# Minibinder variants against a Bacteroidota SHS2 domain-containing protein

The target was an SHS2 domain-containing protein from Bacteroidota, possibly a single domain of the full protein. The site consisted of one face of a helix, bearing acidic and small polar side chains, and the strands and loops beside it.

Target sequence: MKVEYLPHTADIRMRITAAHLQELFHVGIIGMGNILKENFCLQDYPFDQKLKIEITASDPTCLLIDFLSEVLSVSCTEKGIFCKVIFIEFTPIKTIAEIYGKHVFGFDEEIKAVTYHEADIFKNNDGHWETMVVFDI

Starting binder, 77 residues: MKKLVLTREVEGRTLRLTVYSSDPRVENRLNQVARHLERYSGKPFEEQKEIMKLLAEQLFYAFARVLGPDLRVIFEA

Here is the predicted structure of the unmutated complex.
């Protein structure tokens, strides 16, 4: 079996902001979860899935994209949506986190990837951390 | 263009992910794929194959817009 991947053009753009960098990551997984299944992370569910993940990257923007990418990967392989995170370790280039989620029977939207396109964490005019995150669908 | 290869031997069969890119972020993401796959090292071949295929697809689409033709991702089972 052999698969070679070719590009396509559909996407969803998500803008996230937060007062603190750790909070930006949490807002990111909530936003992604709500794309996977409409309003899912706005509900107060008892979580039935818990995993520890470790991410390292060269800068905070790549750290965020790699973090969201791992949460997406876990969501697909474990068939769940993760809405809560507890950071065991968090620096601008490394995080060790526990993520909490709930098993789902399917997704409303299938995300092919969290892309690096247009991602650039910056401090906005309100003094909050902000970035775009572009998902390929 | 740098060639990166991730292989896994499962039940006497080979799963191979080959990635061509010069971007160092791609190598870091391939290491993350390898780490993710370790969660499933005891699973049947067909399950590990489908997971690795999914992770290969996610890796490609993460970089496709930024790298364009300077990225190739090939999964073989």
């Amino acid at each position: 079996m052999k698969v070679e991947y070719l590009p396509h053009t559909a996407d969803i753009r998500m803008r996230i902001t937060a007062a603190h960098l750790q909070e930006l990551f949490h807002v990111g997984i909530i936003g992604m979860g709500n794309i996977l299944k409409e309003n899912f992370c706005l509900q107060d569910y008892p979580f039935d899935q818990k995993l520890k993940i470790e991410i390292t990257a060269s800068d905070p923007t790549c750290l965020l994209i790699d973090f969201l990418s791992e949460v997406l990967s876990v969501s697909c392989t474990e068939k769940g949506i993760f809405c809560k995170v507890i950071f065991i370790e968090f620096t601008p280039i490394k995080t060790i986190a526990e993520i909490y989620g709930k098993h789902v029977f399917g997704f409303d939207e299938e995300i092919k990837a969290v892309t690096y396109h247009e991602a650039d964490i910056f401090k906005n005019n309100d003094g909050h951390w902000e970035t775009m995150v572009v998902f390929d669908i | 263009m740098k060639k990166l290869v991730l292989t896994r031997e499962v039940e006497g069969r080979t799963l191979r992910l080959t990635v061509y890119s010069s971007d160092p972020r791609v190598e870091n993401r391939l290491n993350q794929v390898a780490r993710h796959l370790e969660r499933y090292s005891g699973k049947p071949f067909e399950e590990q194959k489908e997971i690795m295929k999914l992770l290969a697809e996610q890796l490609f689409y993460a970089f496709a817009r930024v790298l364009g033709p300077d990225l190739r991702v090939i999964f073989e089972a």

The binder's first helix lay along target D66, E70, S73 and T77, and its second helix reached target Y116, H117 and D11. Its third strand paired with the target's N-terminal residues.

All structures and binding effects described here were computed rather than measured, and however plausible, they remain predictions. Each variant was built on and compared with the best design so far, called the reference.

1. L55P replaced a leucine in binder helix 2 that only grazed target S73. The predicted verdict was strongly destabilizing for binding, and the mutation was dropped. The variant could not be placed reliably on the target. Proline lacks a backbone amide hydrogen, so it probably disrupted the helix.

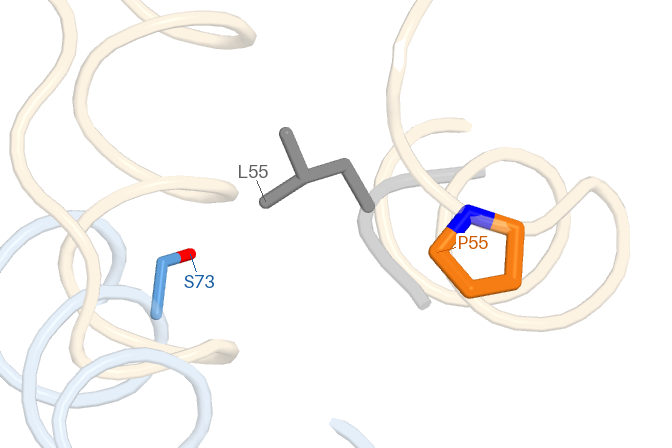
L55P laid onto the earlier design's pose near target S73, with the old side chain gray, the new one orange and target residues blue. Only one of the repeated predictions is pictured each time, with dashes for its possible hydrogen bonds; the description keeps to bonds found in a majority of the models.

2. R25Y/E76L changed a helix 1 arginine resting on target C62 and a strand 3 glutamate resting on target K2. Predicted affinity was roughly maintained, and the reference stayed. Binder Y25 covered target A57, S58, C62, D66 and Y116 and hydrogen-bonded to D66, while binder L76 still touched K2. Binder R29 gained a salt bridge to D66, but the hydrogen bonds from binder N28 to D66 and from R29 to target S69 disappeared. Gains and losses may have cancelled.

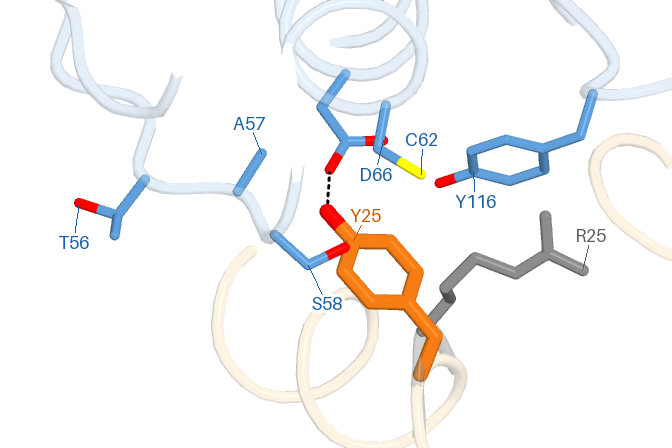
R25Y with target T56, A57, S58, C62, D66 and Y116.

3. A62W enlarged a helix 2 alanine that sat against target Y116 and shared a backbone hydrogen bond with it. The model said this greatly weakened the interface, so alanine was retained. No dependable bound arrangement emerged. With the backbones so close, there was probably no room for an indole ring.

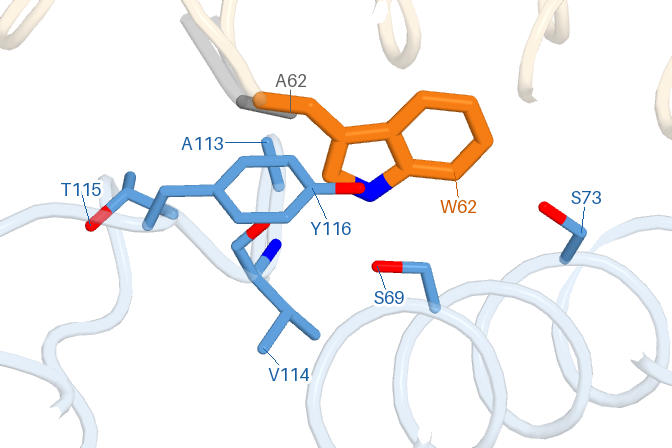
A62W with target S69, S73 and A113 through Y116.

4. Q32K replaced a helix 1 glutamine that hydrogen-bonded to target E70 and the backbone of target D66. Our model suggested that it hindered recognition of the target, and it was not kept. The binding geometry was uncertain, so contacts could not explain why lysine fared poorly beside these acidic residues.

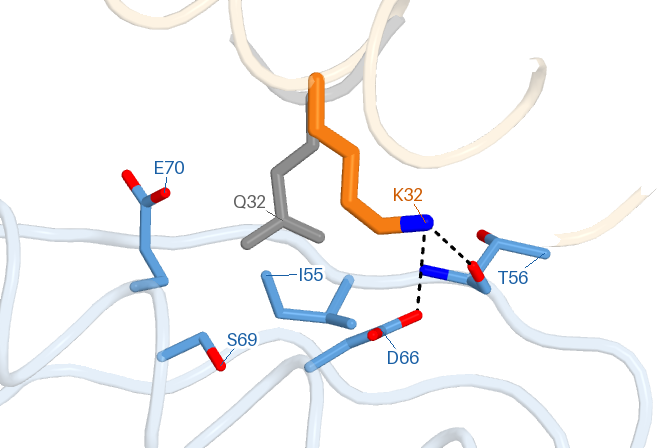
Q32K with target I55, T56, D66, S69 and E70.

5. R72M replaced a strand 3 arginine that formed a salt bridge with target E4. With it, the binder was predicted to grip the target far better, and this variant became the reference. M72 itself made no lasting target contact. Binder Q32 gained packing against target E70, while binder K49, K53 and L54 lost contacts with target M1, Y5 and C76, respectively. The binder may have settled differently on the site, but these changes did not readily explain so large a gain.

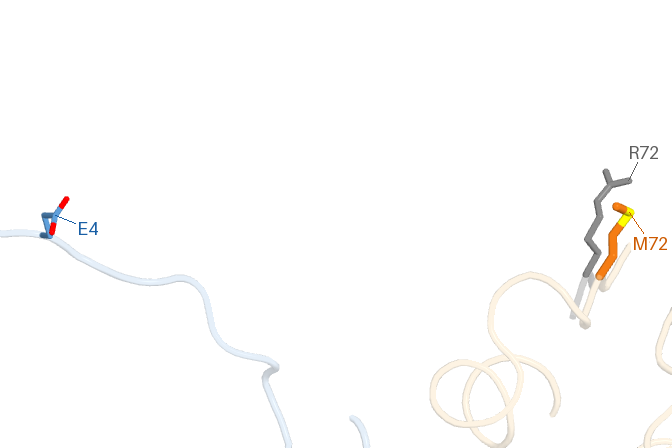
R72M with target E4.

6. Q32M replaced the glutamine that now lay against target E70, hydrogen-bonding to it and to the D66 backbone. The change was computed to be about neutral for binding and was not adopted. M32 rested on D66, and binder R29 stopped doing so. Nonpolar packing apparently could substitute for the glutamine's hydrogen bonds.

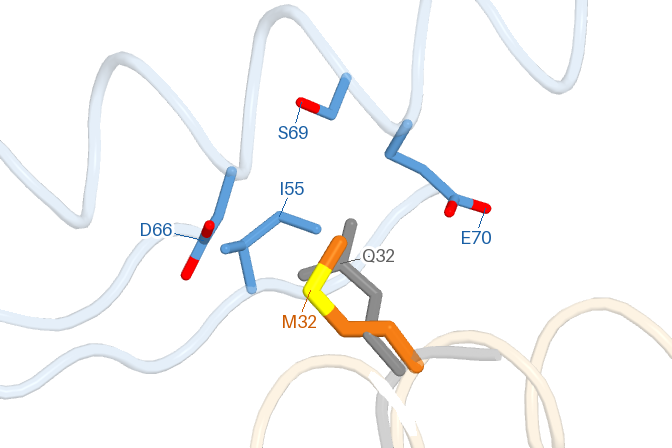
Q32M with target I55, D66, S69 and E70.

7. Q58W replaced a helix 2 glutamine that touched and hydrogen-bonded to target S73. The modelled verdict was strongly destabilizing for binding, and the reference stood. No trustworthy complex was obtained. A broad, rigid ring probably could not fit where a flexible chain had lain against the target helix.

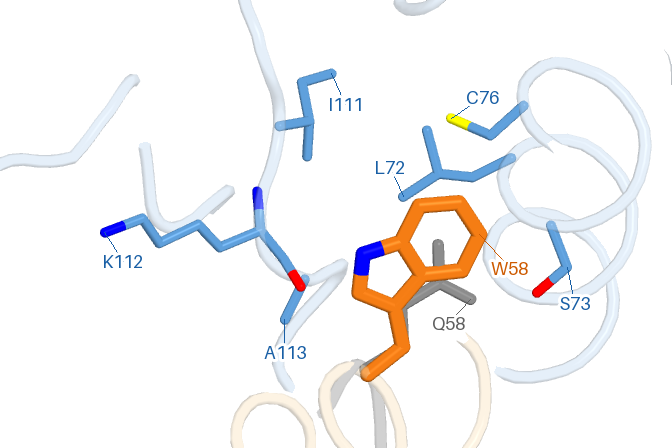
Q58W with target L72, S73, C76 and I111 through A113.

8. R29S shortened a helix 1 arginine that lay across target D66 and hydrogen-bonded to target S69 and Y116. Predicted affinity worsened sharply, so arginine stayed. S29 had no consistent contact with the target, and binder Q32 lost its bond to the D66 backbone, although binder R25 picked up Y116. Serine was probably too short to bridge the target's helix and loop.

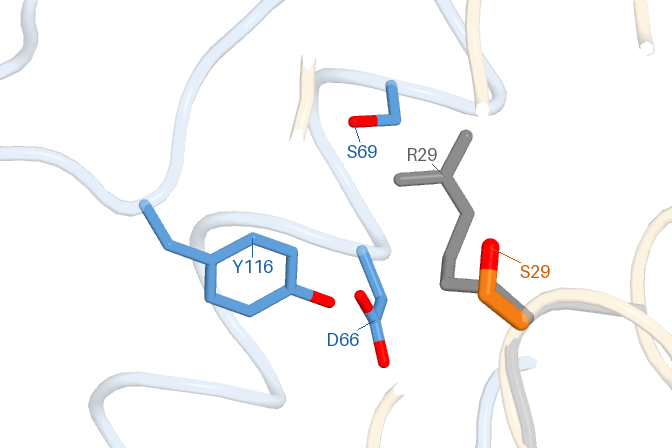
R29S with target D66, S69 and Y116.

9. R25L replaced the helix 1 arginine beside target C62. According to the model, the interface weakened greatly, and the variant was set aside. L25 still touched C62, while binder R29 lost its packing against target D66. That loss had also occurred in neutral variants 2 and 6, so the contacts left the penalty unexplained. Position 25 may favor a long side chain with a polar end, as both arginine and tyrosine have.

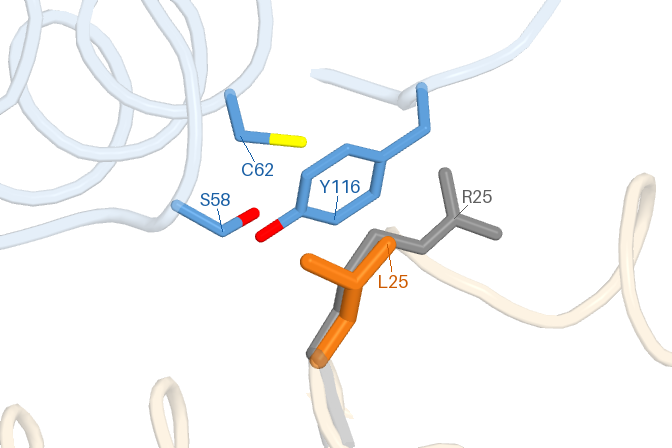
R25L with target S58, C62 and Y116.

10. A62S added a hydroxyl to the helix 2 alanine that met target Y116 through packing and a backbone hydrogen bond. Our model suggested enhanced recognition, and the variant became the reference, carrying R72M/A62S. S62 preserved the Y116 contacts and added a hydrogen bond to the backbone of target V114. Serine was probably small enough for a gap that excluded tryptophan, while satisfying a polar group that alanine could not.

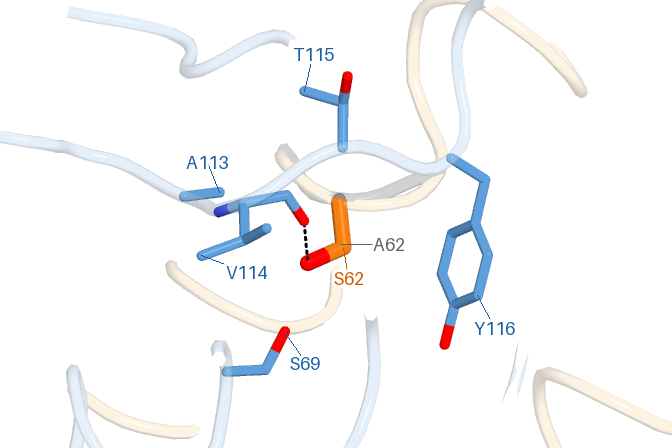
A62S with target S69 and A113 through Y116.

11. N28Y/R65K changed both binder helices. N28 had hydrogen-bonded to target D66 and the T56 backbone, while R65 had formed a salt bridge with target D11, touched H117 and sat near the like charge of target R13. The binder was predicted to grip better, and both mutations joined the reference. Y28 lay over target T56, A57 and S58, and K65 kept D11 and H117 without the close approach to R13. Binder R25 and Q32 gained packing against target Y116 and D66, respectively. Broader packing, reduced repulsion or both could have been responsible.

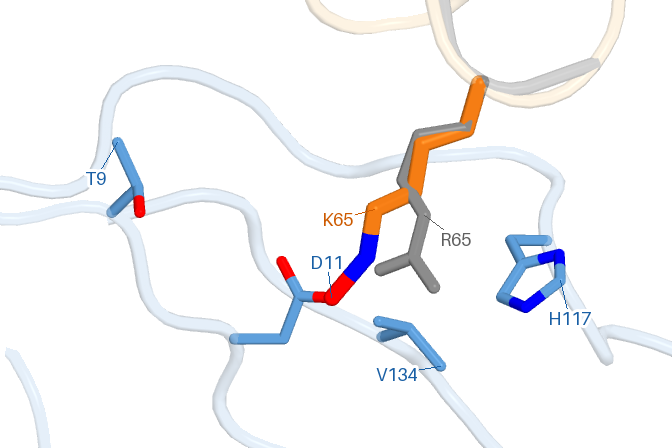
R65K with target T9, D11, H117 and V134.

12. Q58K replaced the helix 2 glutamine bonded to target S73. The change was predicted to be essentially neutral for binding and was not carried forward. K58 ran past target L72 and C76 to hydrogen-bond with the backbone of target I111 and K112. Binder Q32 gained a bond to target E70, and binder Y40 lost packing against target E78. Unlike tryptophan, a slender polar chain seemed able to find alternative partners of similar value.

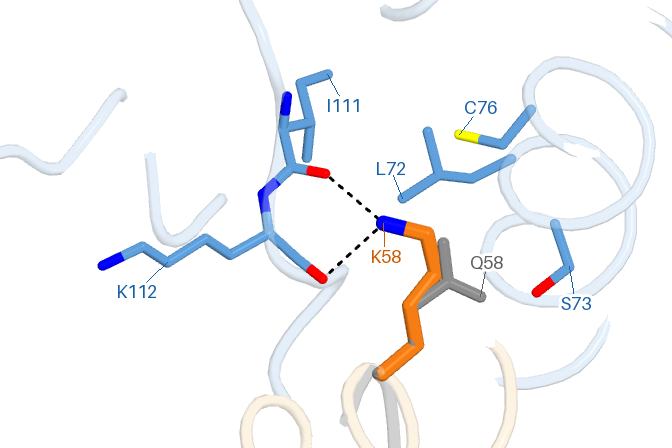
Q58K with target L72, S73, C76, I111 and K112.

13. Y28N/H36M altered helix 1, where Y28 covered target T56 through S58, and H36 hydrogen-bonded to target E70 and T77 while touching E70, S73 and V74. The computed verdict was destabilizing for binding, and neither mutation was kept. N28 recovered its bonds to D66 and the T56 backbone, while M36 lay against S73, V74 and T77 without hydrogen bonds. Binder R25 lost contact with target Y116, and binder Q32 traded packing on target I55 and D66 for a bond to E70. The cost may have come from losing the tyrosine's surface, the histidine's bonds or both.

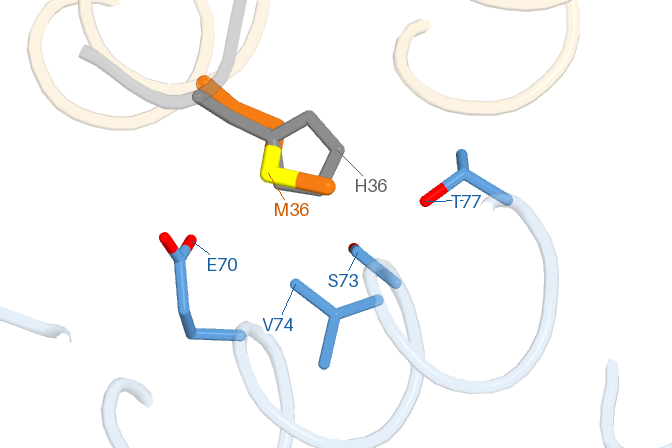
H36M with target E70, S73, V74 and T77.

14. R25T/Q32L replaced the helix 1 arginine touching target C62 and Y116, and the glutamine that touched target I55, D66 and E70 and bonded to the D66 backbone. Modelled affinity fell steeply, leaving the reference unchanged. T25 and L32 kept the same packing partners, but the hydrogen bond vanished, as did binder R29's packing against D66. Since R25L had been costly and Q32M tolerated, position 25 was the likelier cause, though neither mutation was tested alone.

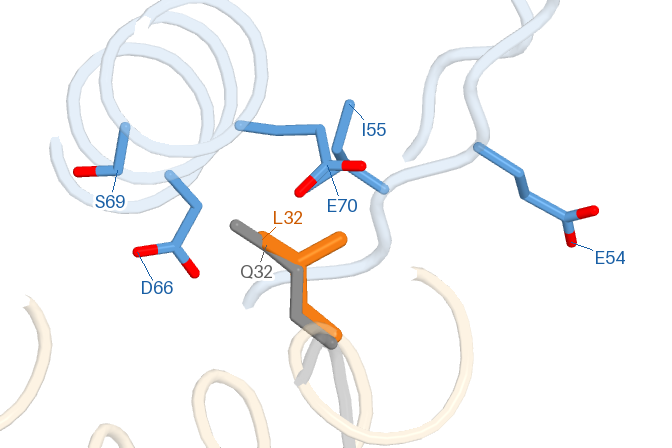
Q32L with target E54, I55, D66, S69 and E70.

15. Y40F removed the hydroxyl from a helix 1 tyrosine that contacted and hydrogen-bonded to target T77 and E78. The model indicated a weaker interface, so tyrosine remained. F40 retained only packing against T77. The hydroxyl probably anchored the ring at this polar end of the target helix.

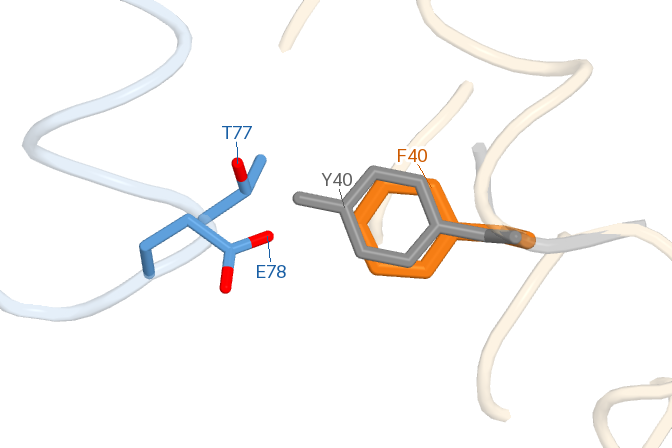
Y40F with target T77 and E78.

16. S62A reverted the helix 2 serine that bonded to the target V114 backbone and rested against Y116. Our model suggested that this hindered recognition, and serine was kept. A62 touched Y116 and shared a backbone hydrogen bond with it, but had no bond to V114. Together with variant 10, this pointed to the hydroxyl as the useful feature.

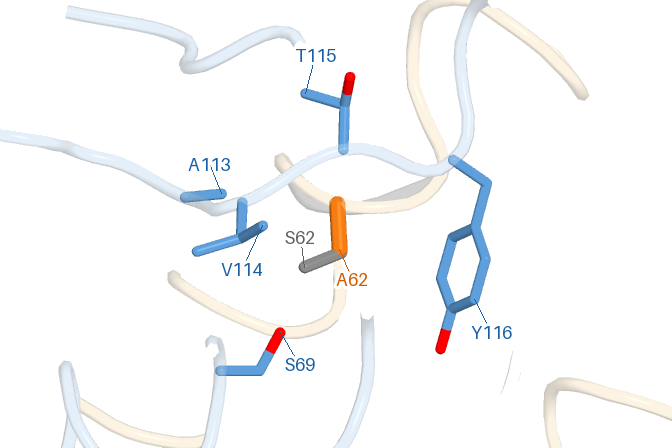
S62A with target S69 and A113 through Y116.

The best design was variant 11, carrying N28Y/A62S/R65K/R72M. It was predicted to bind far better than the starting design, and its interface was modelled with confidence.

Final sequence: MKKLVLTREVEGRTLRLTVYSSDPRVEYRLNQVARHLERYSGKPFEEQKEIMKLLAEQLFYSFAKVLGPDLMVIFEA

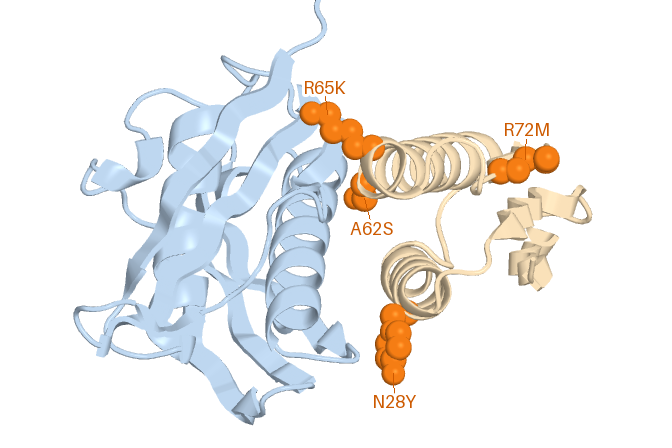
The whole final complex, with the target pale blue, the binder pale orange and the side chains that differ from the start as orange spheres.

Along the target's acidic helix, the predictions favored long or aromatic side chains with polar ends on binder helix 1. The clearest cases were R29 bridging target S69 and Y116, Y40 bonding to target T77 and E78, and R25 beside target C62. Binder Y28 over target T56 through S58, and binder H36 between target E70 and T77, were supported only by paired mutations. Binder position 32 accepted glutamine or methionine.

On binder helix 2, the predictions favored a small hydrogen-bond donor, serine, at position 62 against the target V114 backbone, and flexible glutamine or lysine at 58. Lysine at 65 maintained the salt bridge to target D11, though its own benefit was not isolated. On strand 3, methionine at 72 was strongly preferred to arginine despite making no steady contact.

The changes to avoid in the binder, by these predictions, were proline at 55, tryptophan at 58 or 62, serine at 29, leucine at 25, lysine at 32, and loss of the hydroxyl at 40 or 62.